Editing a nanobody against a DUF1877 family protein from Thiotrichales

Target protein: MSLGGDFYALSDQQLEDLLDGALGLAFLYNELDERPRECYSGAEQAWYELTQILGSAMSDYSEQTDAIPEMSQYTWANDVPRLAAELAQMDEADIESRYNSDEMETDLATLKGYIQAVVSFYQRAAQKGDAVLFRVT

Starting nanobody, numbered sequentially along its chain: QVQLQESGGGLVQPGGSLRLSCIASGRTSRIYVMGWFRQVPGKERTFVSGIYWLNGSAYYVNSVKGRFTISRDRAKNTVYLQMNSLKPEDTAVYYCAAKDYRTGATYWGQGTQVTVSS

The predicted pose of the binder on its target:
Amino acid sequence: MSLGGDFYALSDQQLEDLLDGALGLAFLYNELDERPRECYSGAEQAWYELTQILGSAMSDYSEQTDAIPEMSQYTWANDVPRLAAELAQMDEADIESRYNSDEMETDLATLKGYIQAVVSFYQRAAQKGDAVLFRVT
Amino acid sequence: QVQLQESGGGLVQPGGSLRLSCIASGRTSRIYVMGWFRQVPGKERTFVSGIYWLNGSAYYVNSVKGRFTISRDRAKNTVYLQMNSLKPEDTAVYYCAAKDYRTGATYWGQGTQVTVSS
């Protein structure tokens, strides 16, 4: 039994529909014809450690909700480019300073790979005009 | 590997207030959310309130919204539940809970009794 954290690129309208209940979790599970443009779930058990390294940029540009269980946060399409730009400014020294070997179980090299994948995900979402939803499963 | 210790329960009159505390120790780096459940004898534990550790987002069961406030102090590995406008139906054993971000397992405290009675 393990938790994961998933990133979804989707339209603002799809995000609104998730928030008000017009779309359910079947949409996120790709069980409908309508689906998110993209999903990233590669961090697996490291999702929390990843979010700690992504840092205040996530909280500064994301809103929290309990309308999409569990522990969901989202960024509207209009704010995604700014978040993507801030994440892209994070260099290796920033990542290393945020890495806590006493508390984090995933090794730094592996986390760097996950961070690069998420940074690229946000860049693609920004270019496509998408919102982003992060959801703990 | 995570131990939770509750405190702050007691006897209070209807309309009164209590503040519960829960200190986490051990492998606290595993915790991503903490919260409170309550149990009346003969019934299952039910959710009361939770707070996400990293960003502080709080959530509540409808029956306590507006009356209870959850908060946390990350430096002390402690969560609090401020309970205002207490009613007799709030009488229960209150359990602190925490969830492990890697396994999803829930850790429980031993509980603290809250009794609302005139």
């Amino acid at each position: 039994m393990s938790l994961g954290g998933d990133f979804y690129a989707l339209s603002d309208q799809q995000l609104e529909d998730l928030l008000d209940g017009a779309l359910g979790l079947a949409f996120l599970y790709n069980e409908l014809d309508e689906r998110p443009r993209e999903c990233y779930s590669g961090a697996e058990q490291a999702w929390y450690e990843l979010t700690q390294i992504l840092g205040s940029a996530m909280s500064d540009y994301s809103e929290q909700t309990d309308a999409i269980p569990e522990m969901s946060q989202y960024t509207w399409a209009n704010d995604v480019p700014r978040l993507a730009a801030e994440l892209a400014q994070m260099d290796e020294a920033d990542i290393e300073s945020r890495y806590n070997s006493d508390e984090m179980e995933t090794d730094l090299a592996t986390l760097k790979g996950y961070i690069q994948a998420v940074v690229s995900f946000y860049q693609r979402a920004a270019q496509k005009g998408d919102a982003v939803l992060f959801r703990v499963t | 590997q995570v131990q939770l210790q509750e405190s702050g329960g007691g006897l209070v009159q209807p309309g009164g207030s209590l503040r519960l505390s829960c200190i986490a120790s051990g492998r606290t780096s595993r915790i991503y959310v903490m919260g409170w459940f309550r149990q009346v004898p003969g019934k299952e534990r039910t959710f009361v309130s939770g707070i996400y550790w990293l960003n502080g987002s709080a959530y509540y069961v409808n029956s306590v919204k507006g009356r209870f406030t959850i908060s946390r102090d990350r430096a002390k590995n402690t969560v609090y539940l401020q309970m205002n406008s207490l009613k007799p139906e709030d009488t229960a054993v209150y359990y602190c809970a925490a969830k492990d971000y890697r396994t999803g397992a829930t850790y429980w405290g031993q509980g603290t009794q809250v009794t609302v009675s005139s």

All structures and binding outcomes described here were computed, and none was measured.

1. Y59D, when placed in the starting design, shifted predicted binding unfavorably. The binder's Y59, in CDR2, had no steady contact with the target, and the variant could not be placed reliably, so the contacts did not explain the loss. The starting design remained the running best.

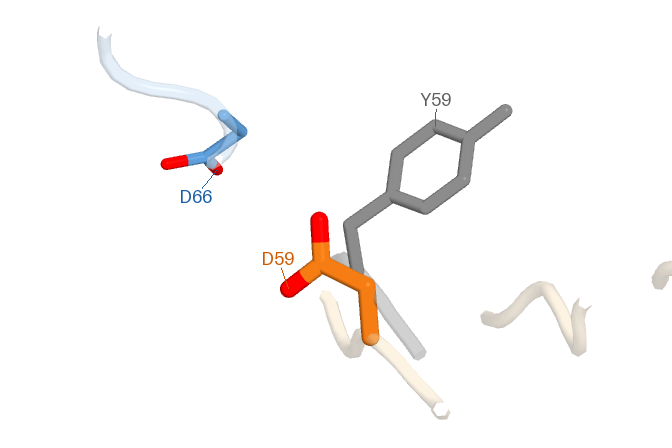
Y59D is shown near target D66, with the old side chain gray, the new one orange and the target's residues blue. Only one of the repeated predictions is pictured each time, with dashes for its possible hydrogen bonds; the text counts only contacts that most of the models share.

2. The binder was modified through Y32S, and its predicted affinity fell. This CDR1 tyrosine had rested against target L3, W47, Y48 and M71, a largely hydrophobic patch. Serine, which gave no dependable binding geometry, was probably too small and polar to cover that surface. Tyrosine was kept.

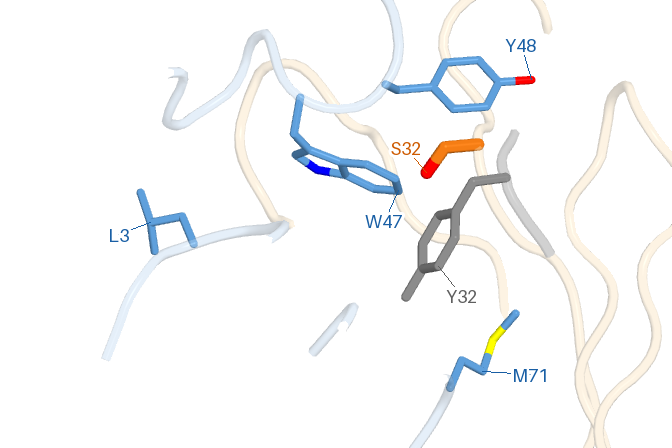
Y32S is shown with target L3, W47, Y48 and M71.

3. With Y52F in place, the binder was predicted to underperform the running best. Its Y52, in CDR2, had lain against target M71, and the variant's placement was uncertain. Since phenylalanine lacks only the hydroxyl, a polar tip may have mattered here, although the starting contacts showed no hydrogen bond from it. The edit was dropped.

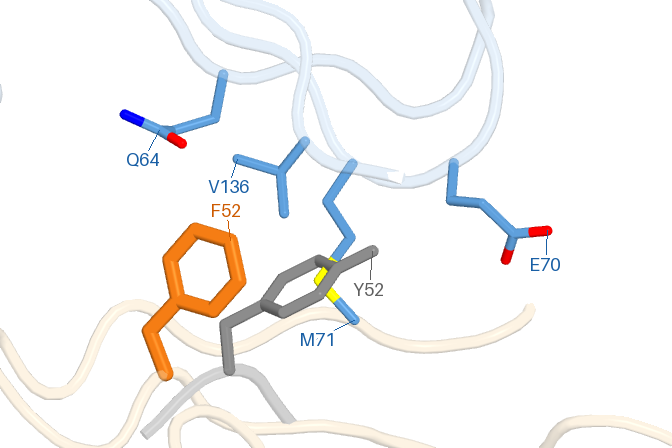
Y52F is shown with target Q64, E70, M71 and V136.

4. T103P/G104A shifted modelled binding unfavorably. In CDR3, T103 had only grazed target M1 and S2, and G104 target L3. The variant had no well-defined complex. Both edits restrict the backbone and may have disturbed the loop, but their effects could not be separated, and neither was kept.

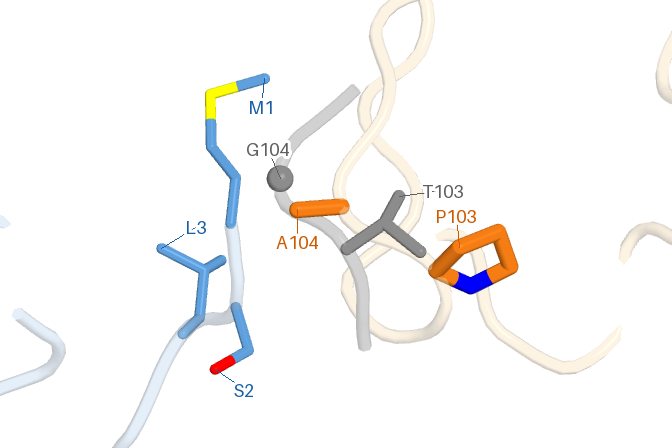
T103P/G104A is laid onto the earlier design's pose beside target M1, S2 and L3.

5. The next step introduced Y32M, and predicted affinity fell sharply. No reliable arrangement replaced the tyrosine's contacts with target L3, W47, Y48 and M71. Methionine is hydrophobic but flexible, which suggested that this patch needed the shape of a flat ring as well as a nonpolar partner. The running best was unchanged.

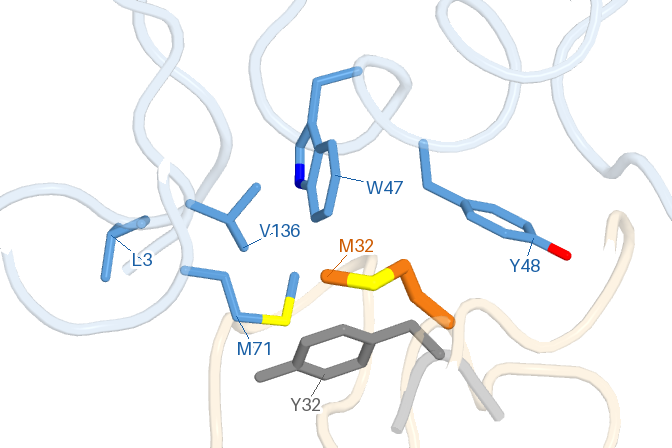
Y32M is shown with target L3, W47, Y48, M71 and V136.

6. With L54K/Y101D in place, the binder was predicted to fall far short of the running best. Its L54, in CDR2, had touched the target's helical Y48 and Q52. Its Y101, in CDR3, had lain along target W47, Y48 and E49, with a backbone hydrogen bond to W47 and another hydrogen bond to E49. Two packing residues became charged, and the aspartate may have repelled E49. The variant's placement was unresolved, neither edit could be blamed alone, and both were discarded.

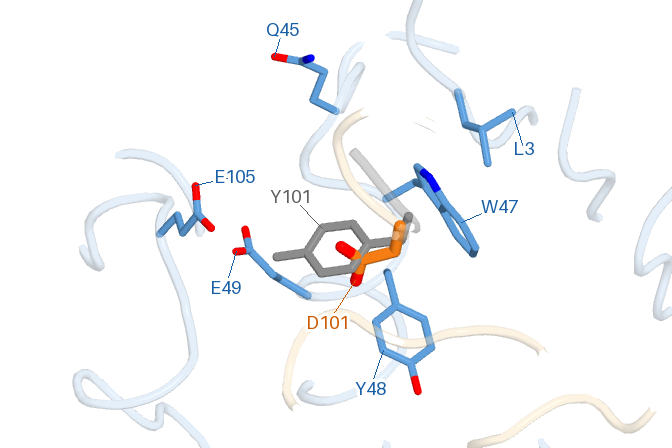
Y101D is laid onto the earlier design's pose beside target L3, Q45, W47, Y48, E49 and E105.

7. S57Y, when placed in the running best, shifted predicted binding favorably. The CDR2 serine had scarcely reached target Q64. Tyrosine extended along the target loop of Q64, T65 and D66 and hydrogen-bonded to the backbone of D66. The gain probably came from covering surface beyond the reach of a short side chain. This edit was carried forward.

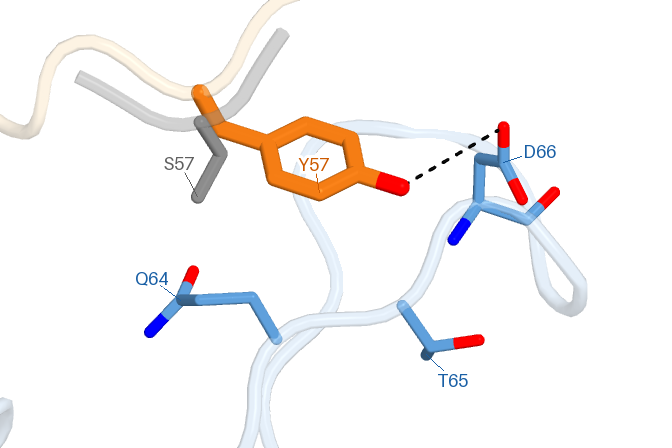
S57Y is shown with target Q64, T65 and D66.

8. The binder was modified through R102G, and its computed affinity dropped steeply. The CDR3 arginine had packed against target Q45 and E105, formed salt bridges with E49 and E105, and hydrogen-bonded to Q45 and T106, while its backbone also bonded to Q45. Glycine removed the whole side chain and may have loosened the loop. No convincing complex emerged, and arginine stayed.

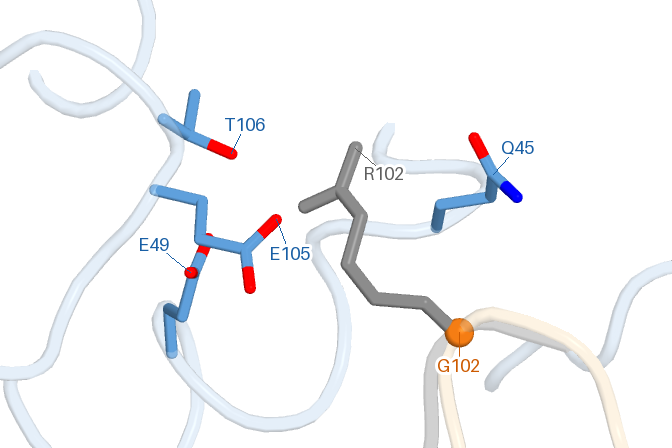
R102G is laid onto the earlier design's pose beside target Q45, E49, E105 and T106.

9. With R102T, the binder underperformed the running best by a wide predicted margin. Its position on the target was again uncertain. Threonine can form hydrogen bonds, but its short, branched side chain probably could not span target Q45 and E105 as arginine had. The edit was set aside.

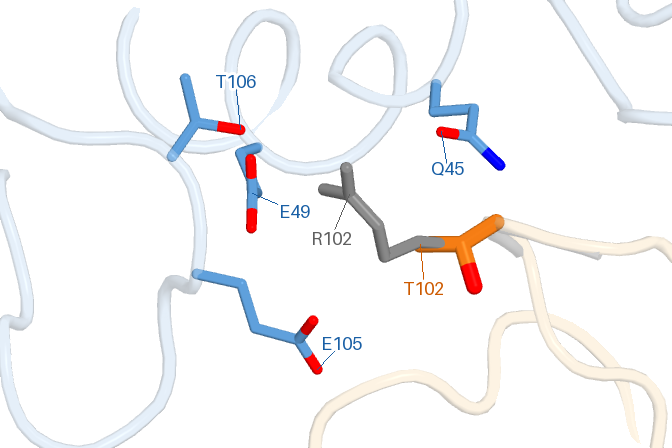
R102T is laid onto the earlier design's pose beside target Q45, E49, E105 and T106.

10. Y101H caused a large unfavorable shift in predicted binding, with no trustworthy placement for the variant. Histidine retains a ring but is smaller and more polar. It may have been unable both to cover target W47 and Y48 and to reach E49 for a hydrogen bond. Tyrosine was retained.

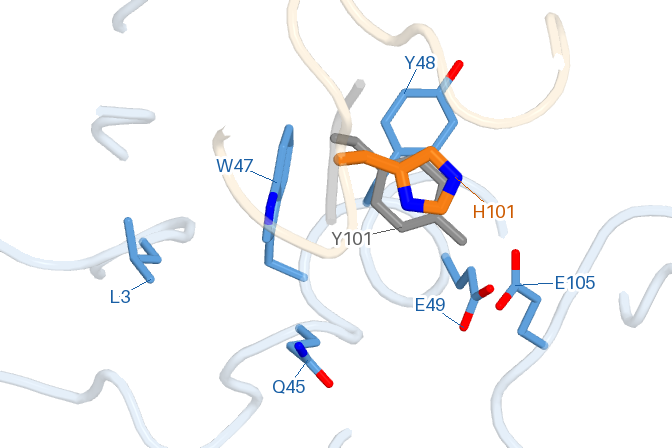
Y101H is shown with target L3, Q45, W47, Y48, E49 and E105.

11. The same position was edited through Y101L, and expected affinity fell greatly. Leucine offered neither an aromatic face for target W47 and Y48 nor a hydroxyl for E49. Its contacts could not be established, but hydrophobicity alone seemed insufficient here. The running best stood.

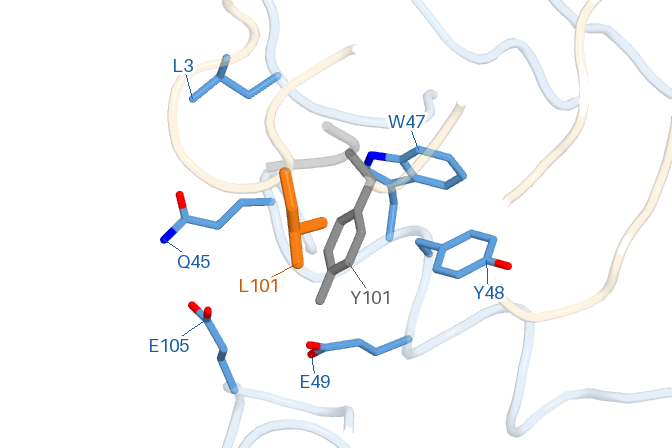
Y101L is shown with target L3, Q45, W47, Y48, E49 and E105.

12. With Y32R in place, the binder was predicted to do far worse than the running best. The edit exchanged the ring beside target L3, W47, Y48 and M71 for a flexible, charged chain that would probably be costly to bury there. No clear binding mode was found, and the edit was dropped.

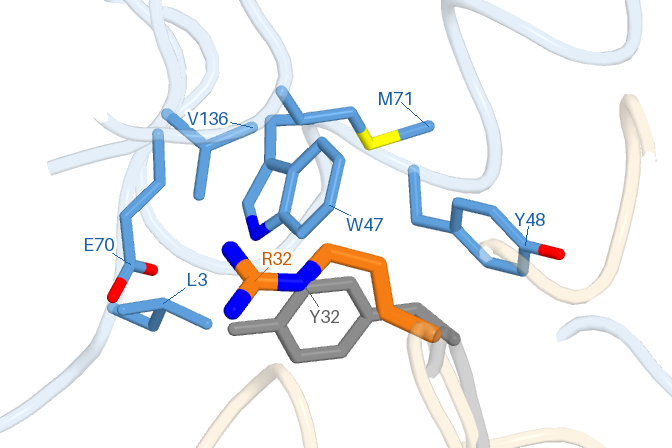
Y32R is laid onto the earlier design's pose beside target L3, W47, Y48, E70, M71 and V136.

13. R102W, when placed in the running best, shifted modelled binding favorably. Tryptophan preserved the packing against target Q45 and E105 and the backbone hydrogen bond to Q45, while giving up arginine's salt bridges and side-chain hydrogen bonds. Read alongside glycine and threonine, this suggested that the site rewarded a large packing surface and did not require positive charge, despite its acidic residues. The edit joined S57Y in the running best.

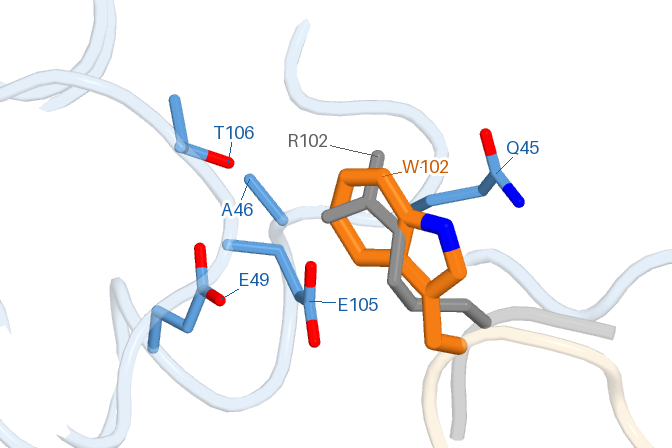
R102W is shown with target Q45, A46, E49, E105 and T106.

14. The binder was modified through S29Y, and its predicted affinity rose. The new CDR1 tyrosine kept serine's contact with target E103 and added a hydrogen bond to E105, while binder R27 lost its salt bridge to that same glutamate. The longer reach into this acidic loop apparently outweighed the loss, and the edit was kept.

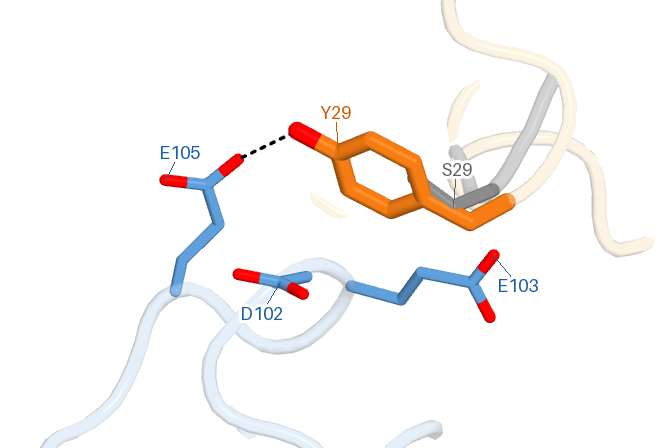
S29Y is shown with target D102, E103 and E105.

15. With Y32F in place, the binder roughly matched the running best in predicted binding. By this step, its Y32 lay against target W47, Y48 and M71 and hydrogen-bonded to E70. Phenylalanine lost that bond, kept the packing and also touched target L3. Together with serine, methionine and arginine, this pointed to the aromatic ring as the important feature. With no clear gain, tyrosine stayed.

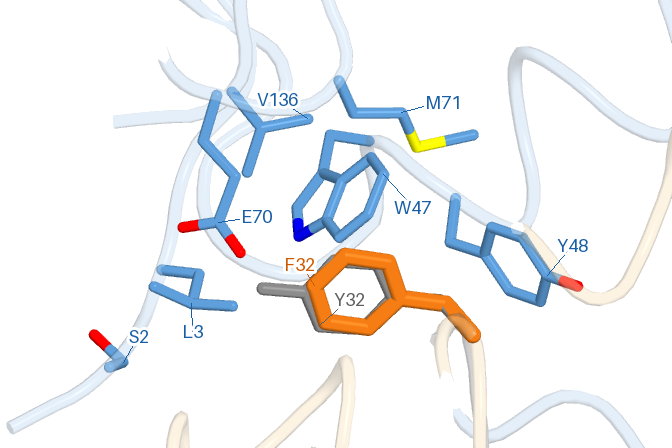
Y32F is shown with target S2, L3, W47, Y48, E70, M71 and V136.

16. Y29F/Y57L shifted predicted binding strongly for the worse. The first edit removed the hydroxyl available to bond with target E105, and the second removed the tyrosine that had lain along target Q64, T65 and D66 and bonded to the D66 backbone. Either loss, or both, could have been responsible. The variant could not be positioned with confidence and was discarded.

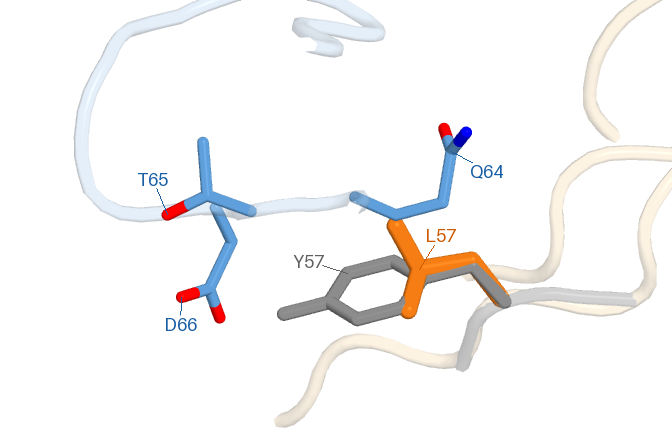
Y57L is laid onto the earlier design's pose beside target Q64, T65 and D66.

17. The binder was modified through Y52K/N55Q, both in CDR2, and its computed affinity rose. In the running best, Y52 had rested on target M71 and hydrogen-bonded to its backbone. Lysine kept that packing and bonded instead to target Q64 and the backbones of T65 and S72. Binder Q55 still touched target Q64 but lacked the hydrogen bond made by N55. Elsewhere, binder Y32 lost its bond to target E70, and binder Y57 traded its bond to the backbone of target D66 for one to the side chain. Lysine's amino group plausibly suited the target's carbonyl oxygens, consistent with the cost of removing a polar tip in Y52F, but neither edit was tested alone. Both were kept.

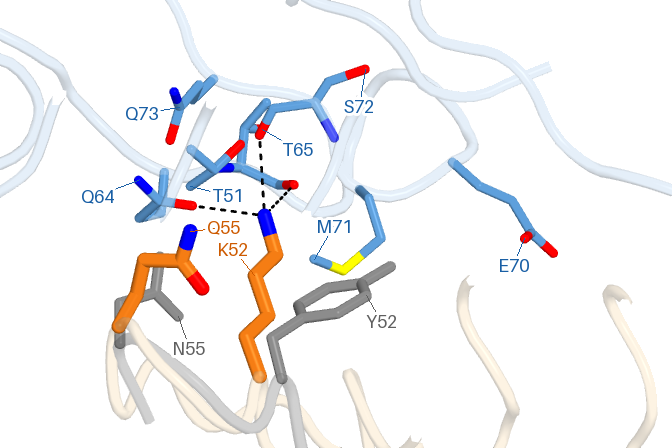
Y52K/N55Q is shown with target T51, Q64, T65, E70, M71, S72 and Q73.

The best design overall carried S29Y/Y52K/N55Q/S57Y/R102W. It had a confidently modelled interface and was predicted to bind far better than the starting nanobody.

Final sequence: QVQLQESGGGLVQPGGSLRLSCIASGRTYRIYVMGWFRQVPGKERTFVSGIKWLQGYAYYVNSVKGRFTISRDRAKNTVYLQMNSLKPEDTAVYYCAAKDYWTGATYWGQGTQVTVSS

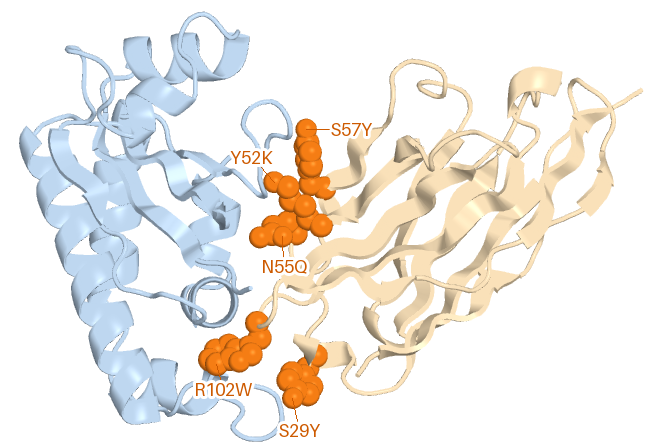
The whole final complex is shown with the target pale blue, the binder pale orange and the side chains that differ from the start as orange spheres.

The predictions favored aromatic rings around the target's helical W47 and Y48. Binder position 32 accepted tyrosine or phenylalanine, and position 101 did best with tyrosine, which also bonded to target E49. Position 102 called for a large side chain across target Q45 and E105, with tryptophan preferred to arginine.

At the target's loops, the predictions favored long side chains able to donate hydrogen bonds: binder Y29 toward target E105, binder Y57 toward target D66, and binder K52, tested only with Q55, toward target Q64, T65 and S72. The modelled interface also included salt bridges from binder R30 and K99 to target E105 and E70, respectively, and packing from binder L54 and Y59.

The changes to avoid, by these predictions, were nonaromatic residues at binder position 32, histidine or leucine at 101, small residues at 102, phenylalanine at 52 and aspartate at 59. L54K/Y101D, T103P/G104A and Y29F/Y57L were disfavored as pairs.